Interviewer: The target is an S1 motif domain-containing protein from Spirosomataceae: MTWQEAKKEYVIGQKIEGKVIYKAPFGDFIDLGVNQEFTVLIQIVDIFNMTEDNYKNKNYHPLGSIVSGIIIGFREHDKQIIFSQKT

The starting antibody Fv, numbered sequentially along each chain, is: VH: QVQLVQSGAEVKKPGSSVKVSCKASGYTFTSYFMHWVRQAPGQGLEWIGWIYPGLGLTEYNEKFKGKATITADESTNTAYMELSSLRSEDTAVYYCARGSFDYGLDYWGQGTLVTVSS VL: DIQMTQSPSTLSASVGDRVTITCRSSQSLPPIIRNLFREWYQQKPGKAPKLLIYKTSKLQSGVPARFSGSGSGTEFTLTISSLQPDDFATYYCFQPFQTPSTFGQGTKVEVK

A model of the two together, with the target as the first chain:
Amino acid sequence: MTWQEAKKEYVIGQKIEGKVIYKAPFGDFIDLGVNQEFTVLIQIVDIFNMTEDNYKNKNYHPLGSIVSGIIIGFREHDKQIIFSQKT
Amino acid sequence: QVQLVQSGAEVKKPGSSVKVSCKASGYTFTSYFMHWVRQAPGQGLEWIGWIYPGLGLTEYNEKFKGKATITADESTNTAYMELSSLRSEDTAVYYCARGSFDYGLDYWGQGTLVTVSS
Amino acid sequence: DIQMTQSPSTLSASVGDRVTITCRSSQSLPPIIRNLFREWYQQKPGKAPKLLIYKTSKLQSGVPARFSGSGSGTEFTLTISSLQPDDFATYYCFQPFQTPSTFGQGTKVEVK
């Protein structure tokens, strides 16, 4: 799925679900299972019930786990969907 | 306009501690990372860690765990870094720098020279 | 840890030269996210570092257009198309995505 196709397929407010494929200090990158040519990111500010303890252990979203949330934006320059567990 | 103003130079004896401040203005303090970076005399840049004040989260370079403690005071928009059990090899310029989810370290403090000598 | 190795360590150049500095990361990130972590900084003696390039090729506001960035695989480059007197400085690459965040060892660009 290309970035142009993603902008037609997905809308702000839509629920999405996918697998954590990379954990960065500022958030997690998610695979939607659509052979995507874009990134899907949940930033640490958008993760429900973030605490210092679960951040340090990176267990809030283990690598390979399934994460869901609501699309809150599209970053054109980065070809990136951002989503949130905080509504 | 964004500004990061650091506390003045410090001269310390081995075994003591120092607390460097970084006062932020011109932006929402709780919405950005504050990084700490050091530069020993004649050496390159070395990342120490960051704080995200809005969540109270920190991350450290393992090399500096137990040496550096990064904190923030949201009421004064000020980040702090405390260095403990100072040794001569801790002599360096220490910088604070703002980071975000979308941008690099776009604003830097002027640096604080910490000199450790007997 | 991701090691960032710059080449060259020192570069002697004249005003007007095209200058290229290369940074290599010790680990590959997935292609889809790799462009998000490649940054370049300039530092002059006695001054704080200054962000030049972020996300591999985005020019920071106020940075002259003679600076550019590009990347492929584990390598990325900073290019100065026509070196100016103000460009004699030390340059650092940086990755902010994996803890510990790491700088390259630096490249000093000095007068030939």

Designer: All structures and outcomes here come from computation, and none from experiment.

Interviewer: The first round combines heavy p.Leu57Ile/p.Glu59Leu with light p.Lys58Arg. Heavy Leu57 lies against target Met50, Glu52 and Tyr55, while heavy Glu59 hydrogen-bonds to target Tyr55 and forms a salt bridge with target Lys58. Light Lys58 rests on target His77. What happens?

Designer: Predicted binding is stronger, and this becomes the template for further swaps. Ile57 keeps the old contacts and adds target Thr51, Leu59 trades its polar bonds for packing on target Pro25, and light Arg58 stays on His77. Extra nonpolar contact may outweigh the lost salt bridge, but no single swap can take the credit.

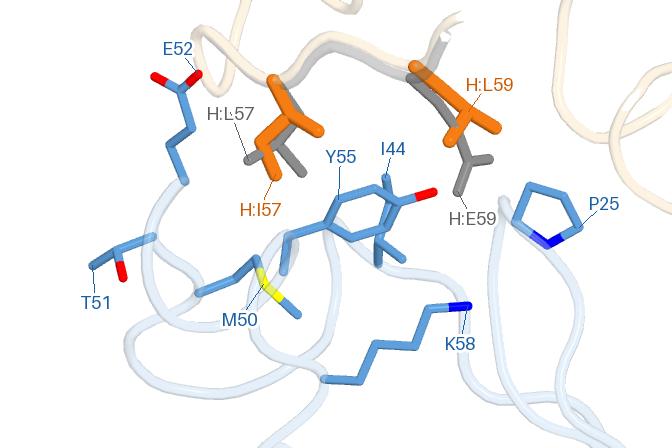
Heavy p.Leu57Ile/p.Glu59Leu near target Pro25, Met50, Thr51, Glu52, Tyr55 and Lys58, with old side chains gray, new ones orange and target residues blue. Dashes in these pictures mark polar contacts in a single prediction; only those that persist from model to model count as bonds in the text.

Interviewer: Next come heavy p.Tyr52His/p.Asp102Thr and light p.Phe37Leu. Tyr52 touches target Val45, Asp102 pairs with target Arg75 near the like-charged Asp78, and Phe37 meets target Phe26 and Phe29.

Designer: This ranks worse, so the template stays. His52 still reaches Val45, but Thr102 only grazes Arg75 and Asp78, and Leu37 loses Phe29. Heavy Phe101 also slips off target Ile44. Giving up both a salt bridge and aromatic packing probably hurts.

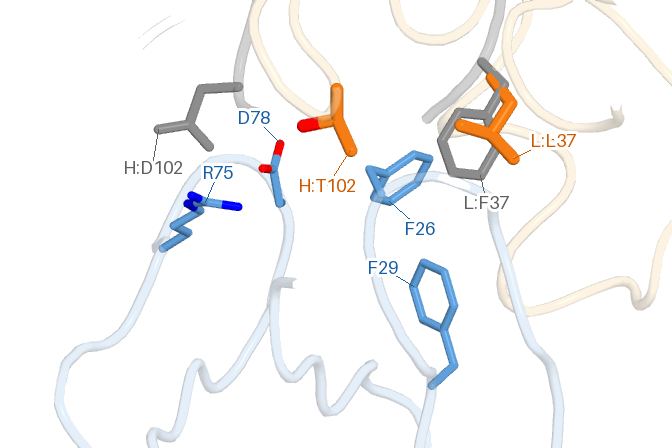
Heavy p.Asp102Thr and light p.Phe37Leu with target Phe26, Phe29, Arg75 and Asp78.

Interviewer: What about light p.Phe97Met? In the template, this CDR-L3 ring sits against target Ala24.

Designer: It is predicted to bind better and is carried forward. Met97 packs against target Tyr22, Phe26 and Phe29 and makes a backbone hydrogen bond to Tyr22. Heavy Leu59 also gains target Tyr55. A flexible, sulfur-containing side chain likely fits among these aromatic rings more easily than another rigid ring does.

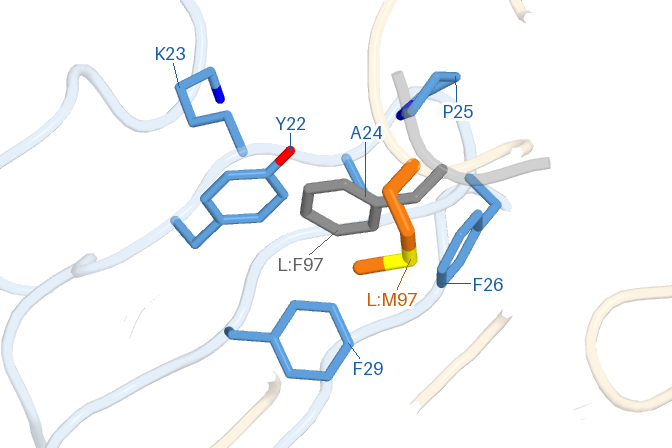
Light p.Phe97Met with target Tyr22, Ala24, Phe26 and Phe29.

Interviewer: In the same loop, light p.Thr99Ser alters a residue that just brushes target Pro25.

Designer: Predicted binding is about the same, and Thr99 stays. Serine is equally marginal beside Pro25, so the threonine's methyl group seems to contribute little.

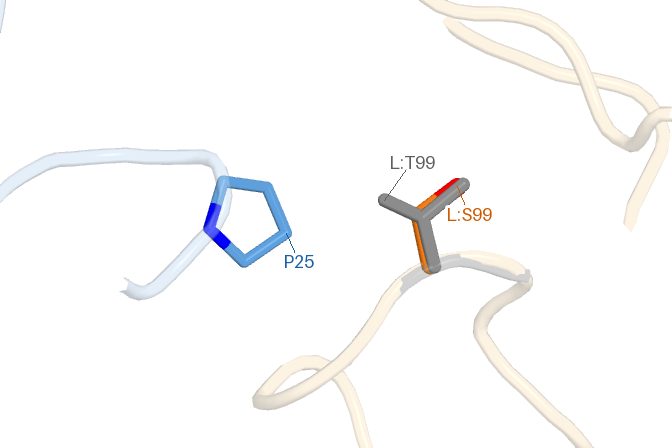
Light p.Thr99Ser beside target Pro25.

Interviewer: And light p.Pro96Tyr/p.Met97Asp/p.Thr99Val? Pro96 skims target Pro25 and Phe26, Met97 sits among the target's aromatic rings, and Thr99 hardly meets Pro25.

Designer: That brings a large predicted loss, and it is dropped. Tyr96 reaches Phe26 and Val99 packs against Pro25, but heavy Trp50 and Leu59 both lose Pro25. Asp97 touches and hydrogen-bonds to Tyr22 while abandoning Phe26 and Phe29. A charge beside this nonpolar patch is plausibly costly, and removing the proline may also reshape the loop.

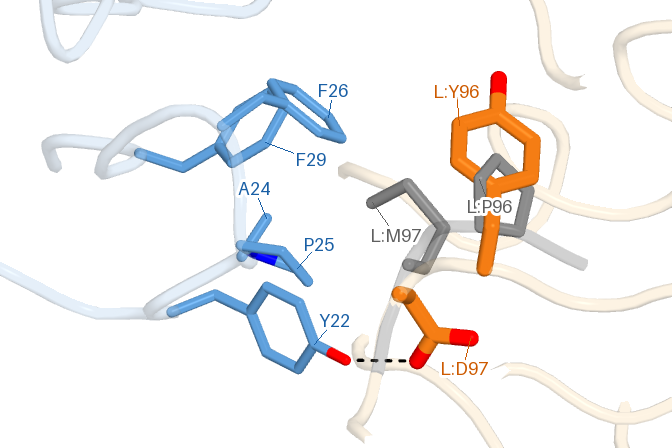
Light p.Pro96Tyr/p.Met97Asp with target Tyr22, Pro25, Phe26 and Phe29.

Interviewer: Now take heavy p.Tyr52Ile/p.Phe101Lys with light p.Thr99Val. Tyr52 rests on target Val45, and Thr99 is at the fringe of target Pro25. Phe101, in CDR-H3, spans target Phe26, Gln43, Ile44 and Val45.

Designer: Predicted binding is far weaker, so none of these is kept. Lys101 makes backbone hydrogen bonds to target Gln43 and Arg75 but loses the ring's packing. Ile52 shifts to Ile44, and Val99 meets Pro25. Heavy Phe33 loses Ile44, and heavy Leu55 loses both Ile44 and Val45. The hydrophobic cluster appears to unravel, with the new hydrogen bonds failing to compensate.

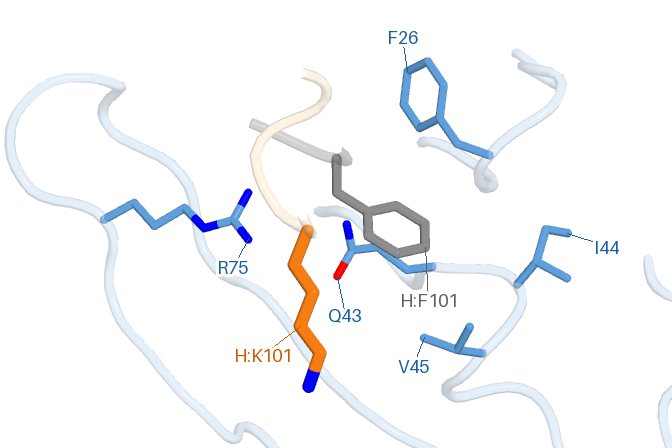
Heavy p.Phe101Lys with target Phe26, Gln43, Ile44, Val45 and Arg75.

Interviewer: How does heavy p.Leu59Glu/p.Phe101Leu with light p.Met97Leu fare? Leu59 covers target Pro25 and Tyr55, Phe101 runs from target Phe26 to Val45, and Met97 touches target Tyr22, Phe26 and Phe29.

Designer: It ranks worse and is set aside. Glu59 restores the salt bridge to target Lys58 at the expense of packing. Leu101 holds only Gln43 and Val45, while Leu97 keeps the backbone bond to Tyr22 but packs only on Phe26. Each site loses nonpolar contact, so any of them could contribute.

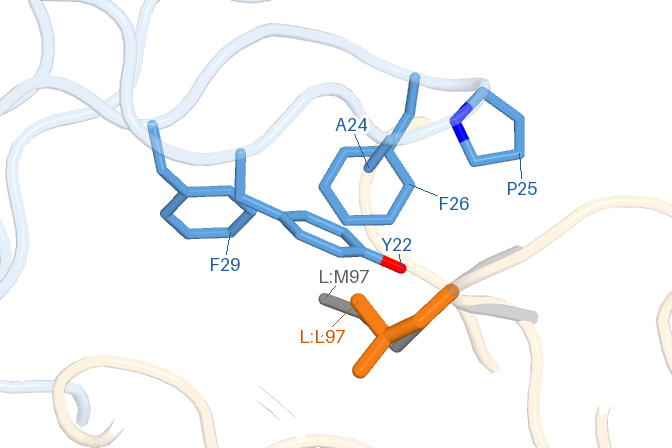
Light p.Met97Leu with target Tyr22, Phe26 and Phe29.

Interviewer: Light p.Arg38Val changes a CDR-L1 residue with no lasting target contact. Does it matter?

Designer: The prediction is essentially unchanged, as is the template. Valine makes no steady contact either, which may be why removing the charge has so little effect.

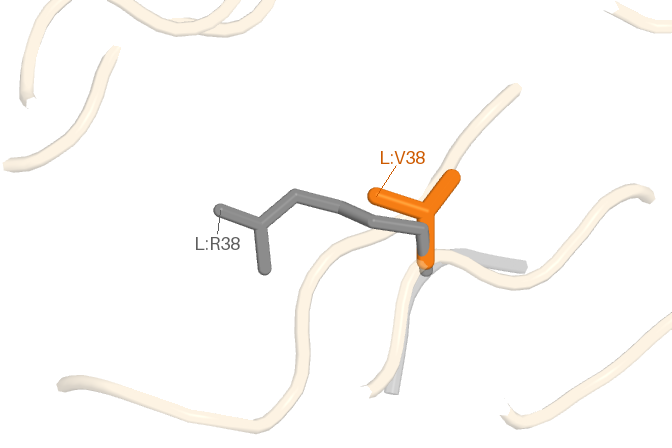
Light p.Arg38Val, with no target residue near enough to be drawn.

Interviewer: Then comes heavy p.Gly56Thr/p.Phe101Pro with light p.Ile32Phe. Gly56 grazes target Glu52, Phe101 has its usual partners, and Ile32 lies against target Gln36 and Phe38.

Designer: This is predicted to bind far worse and is discarded. Pro101 retains target Phe26 and Gln43 but not Ile44 or Val45, and Phe32 moves over to target Ile21. Thr56 still hardly touches Glu52, and heavy Thr58 loses its hydrogen bond to that residue. Heavy Leu55 exchanges Val45 for target Met50. Replacing a glycine and adding a proline could distort both heavy loops, though the causes can't be separated.

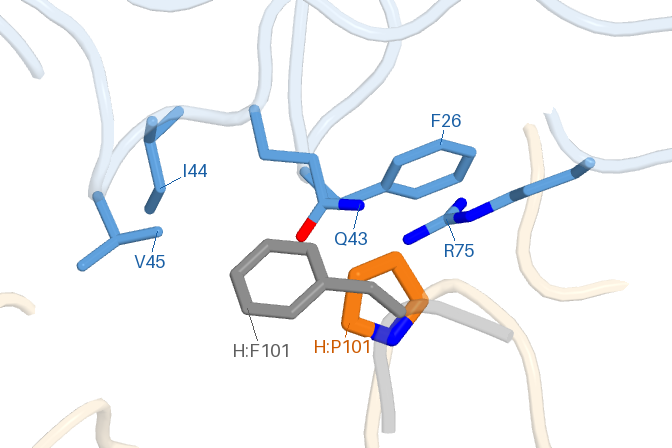
Heavy p.Phe101Pro with target Phe26, Gln43, Ile44 and Val45.

Interviewer: What of light p.Leu29Ile, where the leucine leans on target Tyr22?

Designer: It ranks about level, so the template keeps leucine. Ile29 leans on Tyr22 too, suggesting that either branching pattern serves here.

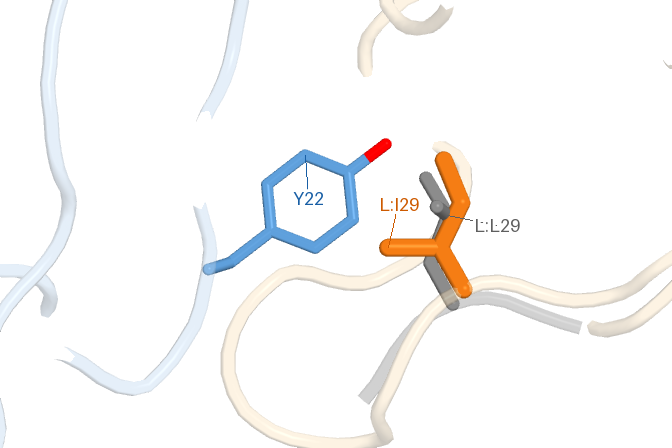
Light p.Leu29Ile beside target Tyr22.

Interviewer: Consider heavy p.Tyr52Phe/p.Phe101Tyr/p.Asp102Ser. Tyr52 contacts target Val45, Phe101 covers the patch around target Ile44, and Asp102 lies against target Arg75, close to Asp78.

Designer: The result is a predicted loss, and the template holds. Phe52 keeps Val45 and Ser102 hydrogen-bonds to Arg75. Tyr101 retains Phe26, Gln43 and Val45 but misses Ile44. Heavy Leu55 also comes off Val45, and heavy Leu59 off target Tyr55. The hydroxyl at 101 may disturb a close fit, or neutral serine may be a poorer partner for the arginine.

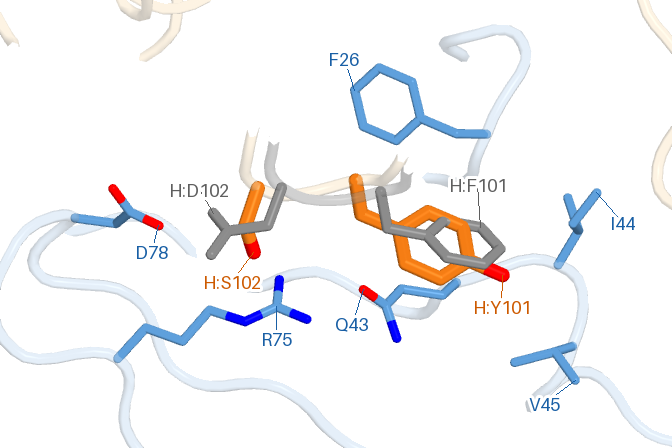
Heavy p.Phe101Tyr/p.Asp102Ser with target Phe26, Gln43, Ile44, Val45, Arg75 and Asp78.

Interviewer: The next round joins heavy p.Ser100Gly to light p.Leu29Ile/p.Arg38Val. Of these, only Leu29 steadily touches the target, at Tyr22.

Designer: Here there is a predicted gain, and all three swaps enter the template. The contacts don't explain it: none of the new residues steadily touches the target, and light Phe37 loses target Phe26. Each light swap is neutral alone, which hints that Gly100 lets CDR-H3 settle differently. Glycine is not tried on its own, however, so the combination may be what counts.

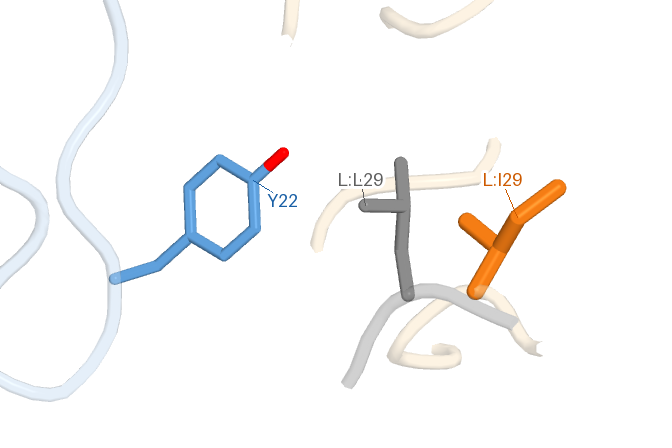
Light p.Leu29Ile with target Tyr22.

Interviewer: Heavy p.Phe33Tyr adds a hydroxyl to a CDR-H1 ring that touches target Phe26 and Ile44. What follows?

Designer: Predicted binding is weaker, so Phe33 remains. Tyr33 keeps both contacts, but other residues shift. Heavy Phe101 loses Ile44 and Val45 and picks up target Arg75, while heavy Leu55 loses Val45. The hydroxyl probably crowds the hydrophobic cluster.

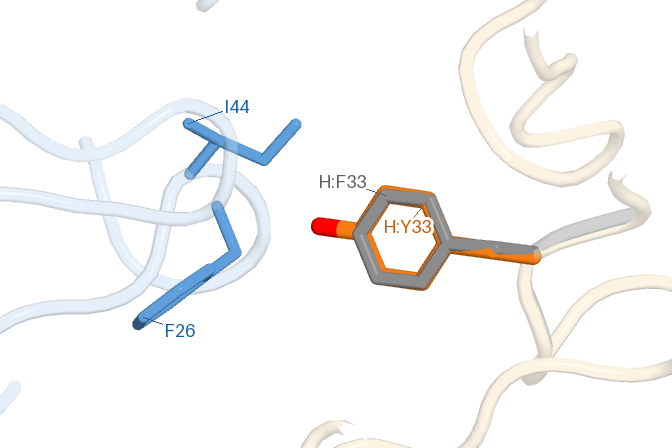
Heavy p.Phe33Tyr with target Phe26 and Ile44.

Interviewer: And heavy p.Phe101Gln alone, replacing the ring that meets target Phe26, Gln43, Ile44 and Val45?

Designer: It is predicted to bind worse and isn't adopted. Gln101 touches only Gln43. Light Met97 regains packing on target Tyr22, but light Ile32 loses target Glu37 and Phe38. As a lone swap, this is the most direct evidence for Phe101, whose broad nonpolar face an amide apparently cannot replace.

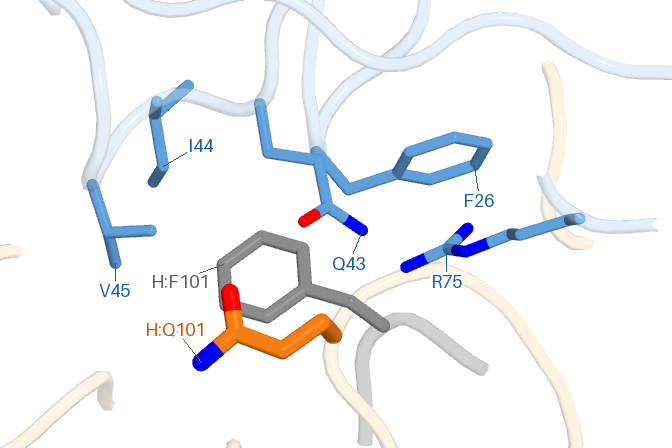
Heavy p.Phe101Gln with target Phe26, Gln43, Ile44 and Val45.

Interviewer: How about heavy p.Tyr52Asn/p.Phe101Leu with light p.Thr99Met? Both heavy rings touch target Val45, Phe101 also reaches Phe26, Gln43 and Ile44, and Thr99 brushes target Pro25.

Designer: This ranks worse, leaving the template in place. Asn52 scarcely reaches Val45, and Leu101 again misses Phe26 and Ile44. Met99 packs against Pro25 and light Met97 against target Tyr22, but heavy Leu59 loses Pro25 and light Ile32 loses target Glu37 and Phe38. Shrinking both rings likely leaves the hydrophobic patch poorly covered.

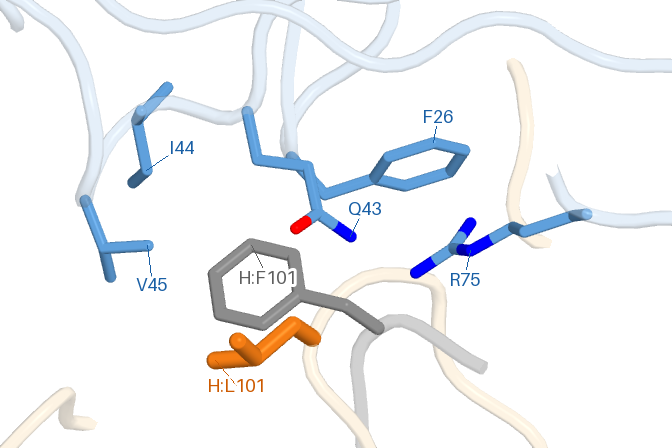
Heavy p.Phe101Leu with target Phe26, Gln43, Ile44 and Val45.

Interviewer: Which design comes out best overall?

Designer: The template from round twelve, carrying heavy p.Leu57Ile/p.Glu59Leu/p.Ser100Gly and light p.Leu29Ile/p.Arg38Val/p.Lys58Arg/p.Phe97Met. It is predicted to bind far better than the start, with a confidently modelled interface.

Its sequence is: VH: QVQLVQSGAEVKKPGSSVKVSCKASGYTFTSYFMHWVRQAPGQGLEWIGWIYPGLGITLYNEKFKGKATITADESTNTAYMELSSLRSEDTAVYYCARGGFDYGLDYWGQGTLVTVSS VL: DIQMTQSPSTLSASVGDRVTITCRSSQSIPPIIRNLFVEWYQQKPGKAPKLLIYKTSRLQSGVPARFSGSGSGTEFTLTISSLQPDDFATYYCFQPMQTPSTFGQGTKVEVK

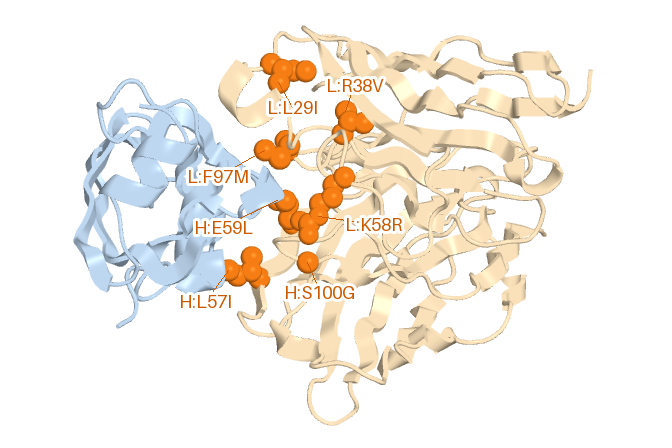
The whole final complex, with the target pale blue, the binder pale orange and side chains that differ from the start as orange spheres.

Interviewer: So what does this target want from a binder?

Designer: The predictions favor close nonpolar packing over target Phe26, Ile44 and Val45, supplied by heavy Phe33 and Phe101 with Tyr52 and Leu55 alongside. They favor flexible methionine at light 97, against the target's aromatic patch of Tyr22, Phe26 and Phe29. Heavy Trp50, Ile57 and Leu59 cover target Pro25 and the Met50 to Tyr55 region, although the support for the latter two comes from combined swaps, as does that for heavy Gly100. The best design also keeps salt bridges from heavy Asp102 to target Arg75 and from light Lys55 to target Asp78. Light 29, 38 and 99 tolerate the single swaps tried.

The predictions disfavor a hydroxyl at heavy 33 and glutamine at heavy 101. Every other round replacing Phe101, Tyr52 or Asp102 also ranks worse, as does the one placing a charge at light 97, though always alongside other swaps. On this evidence, avoid trading hydrophobic coverage for a new hydrogen bond or salt bridge.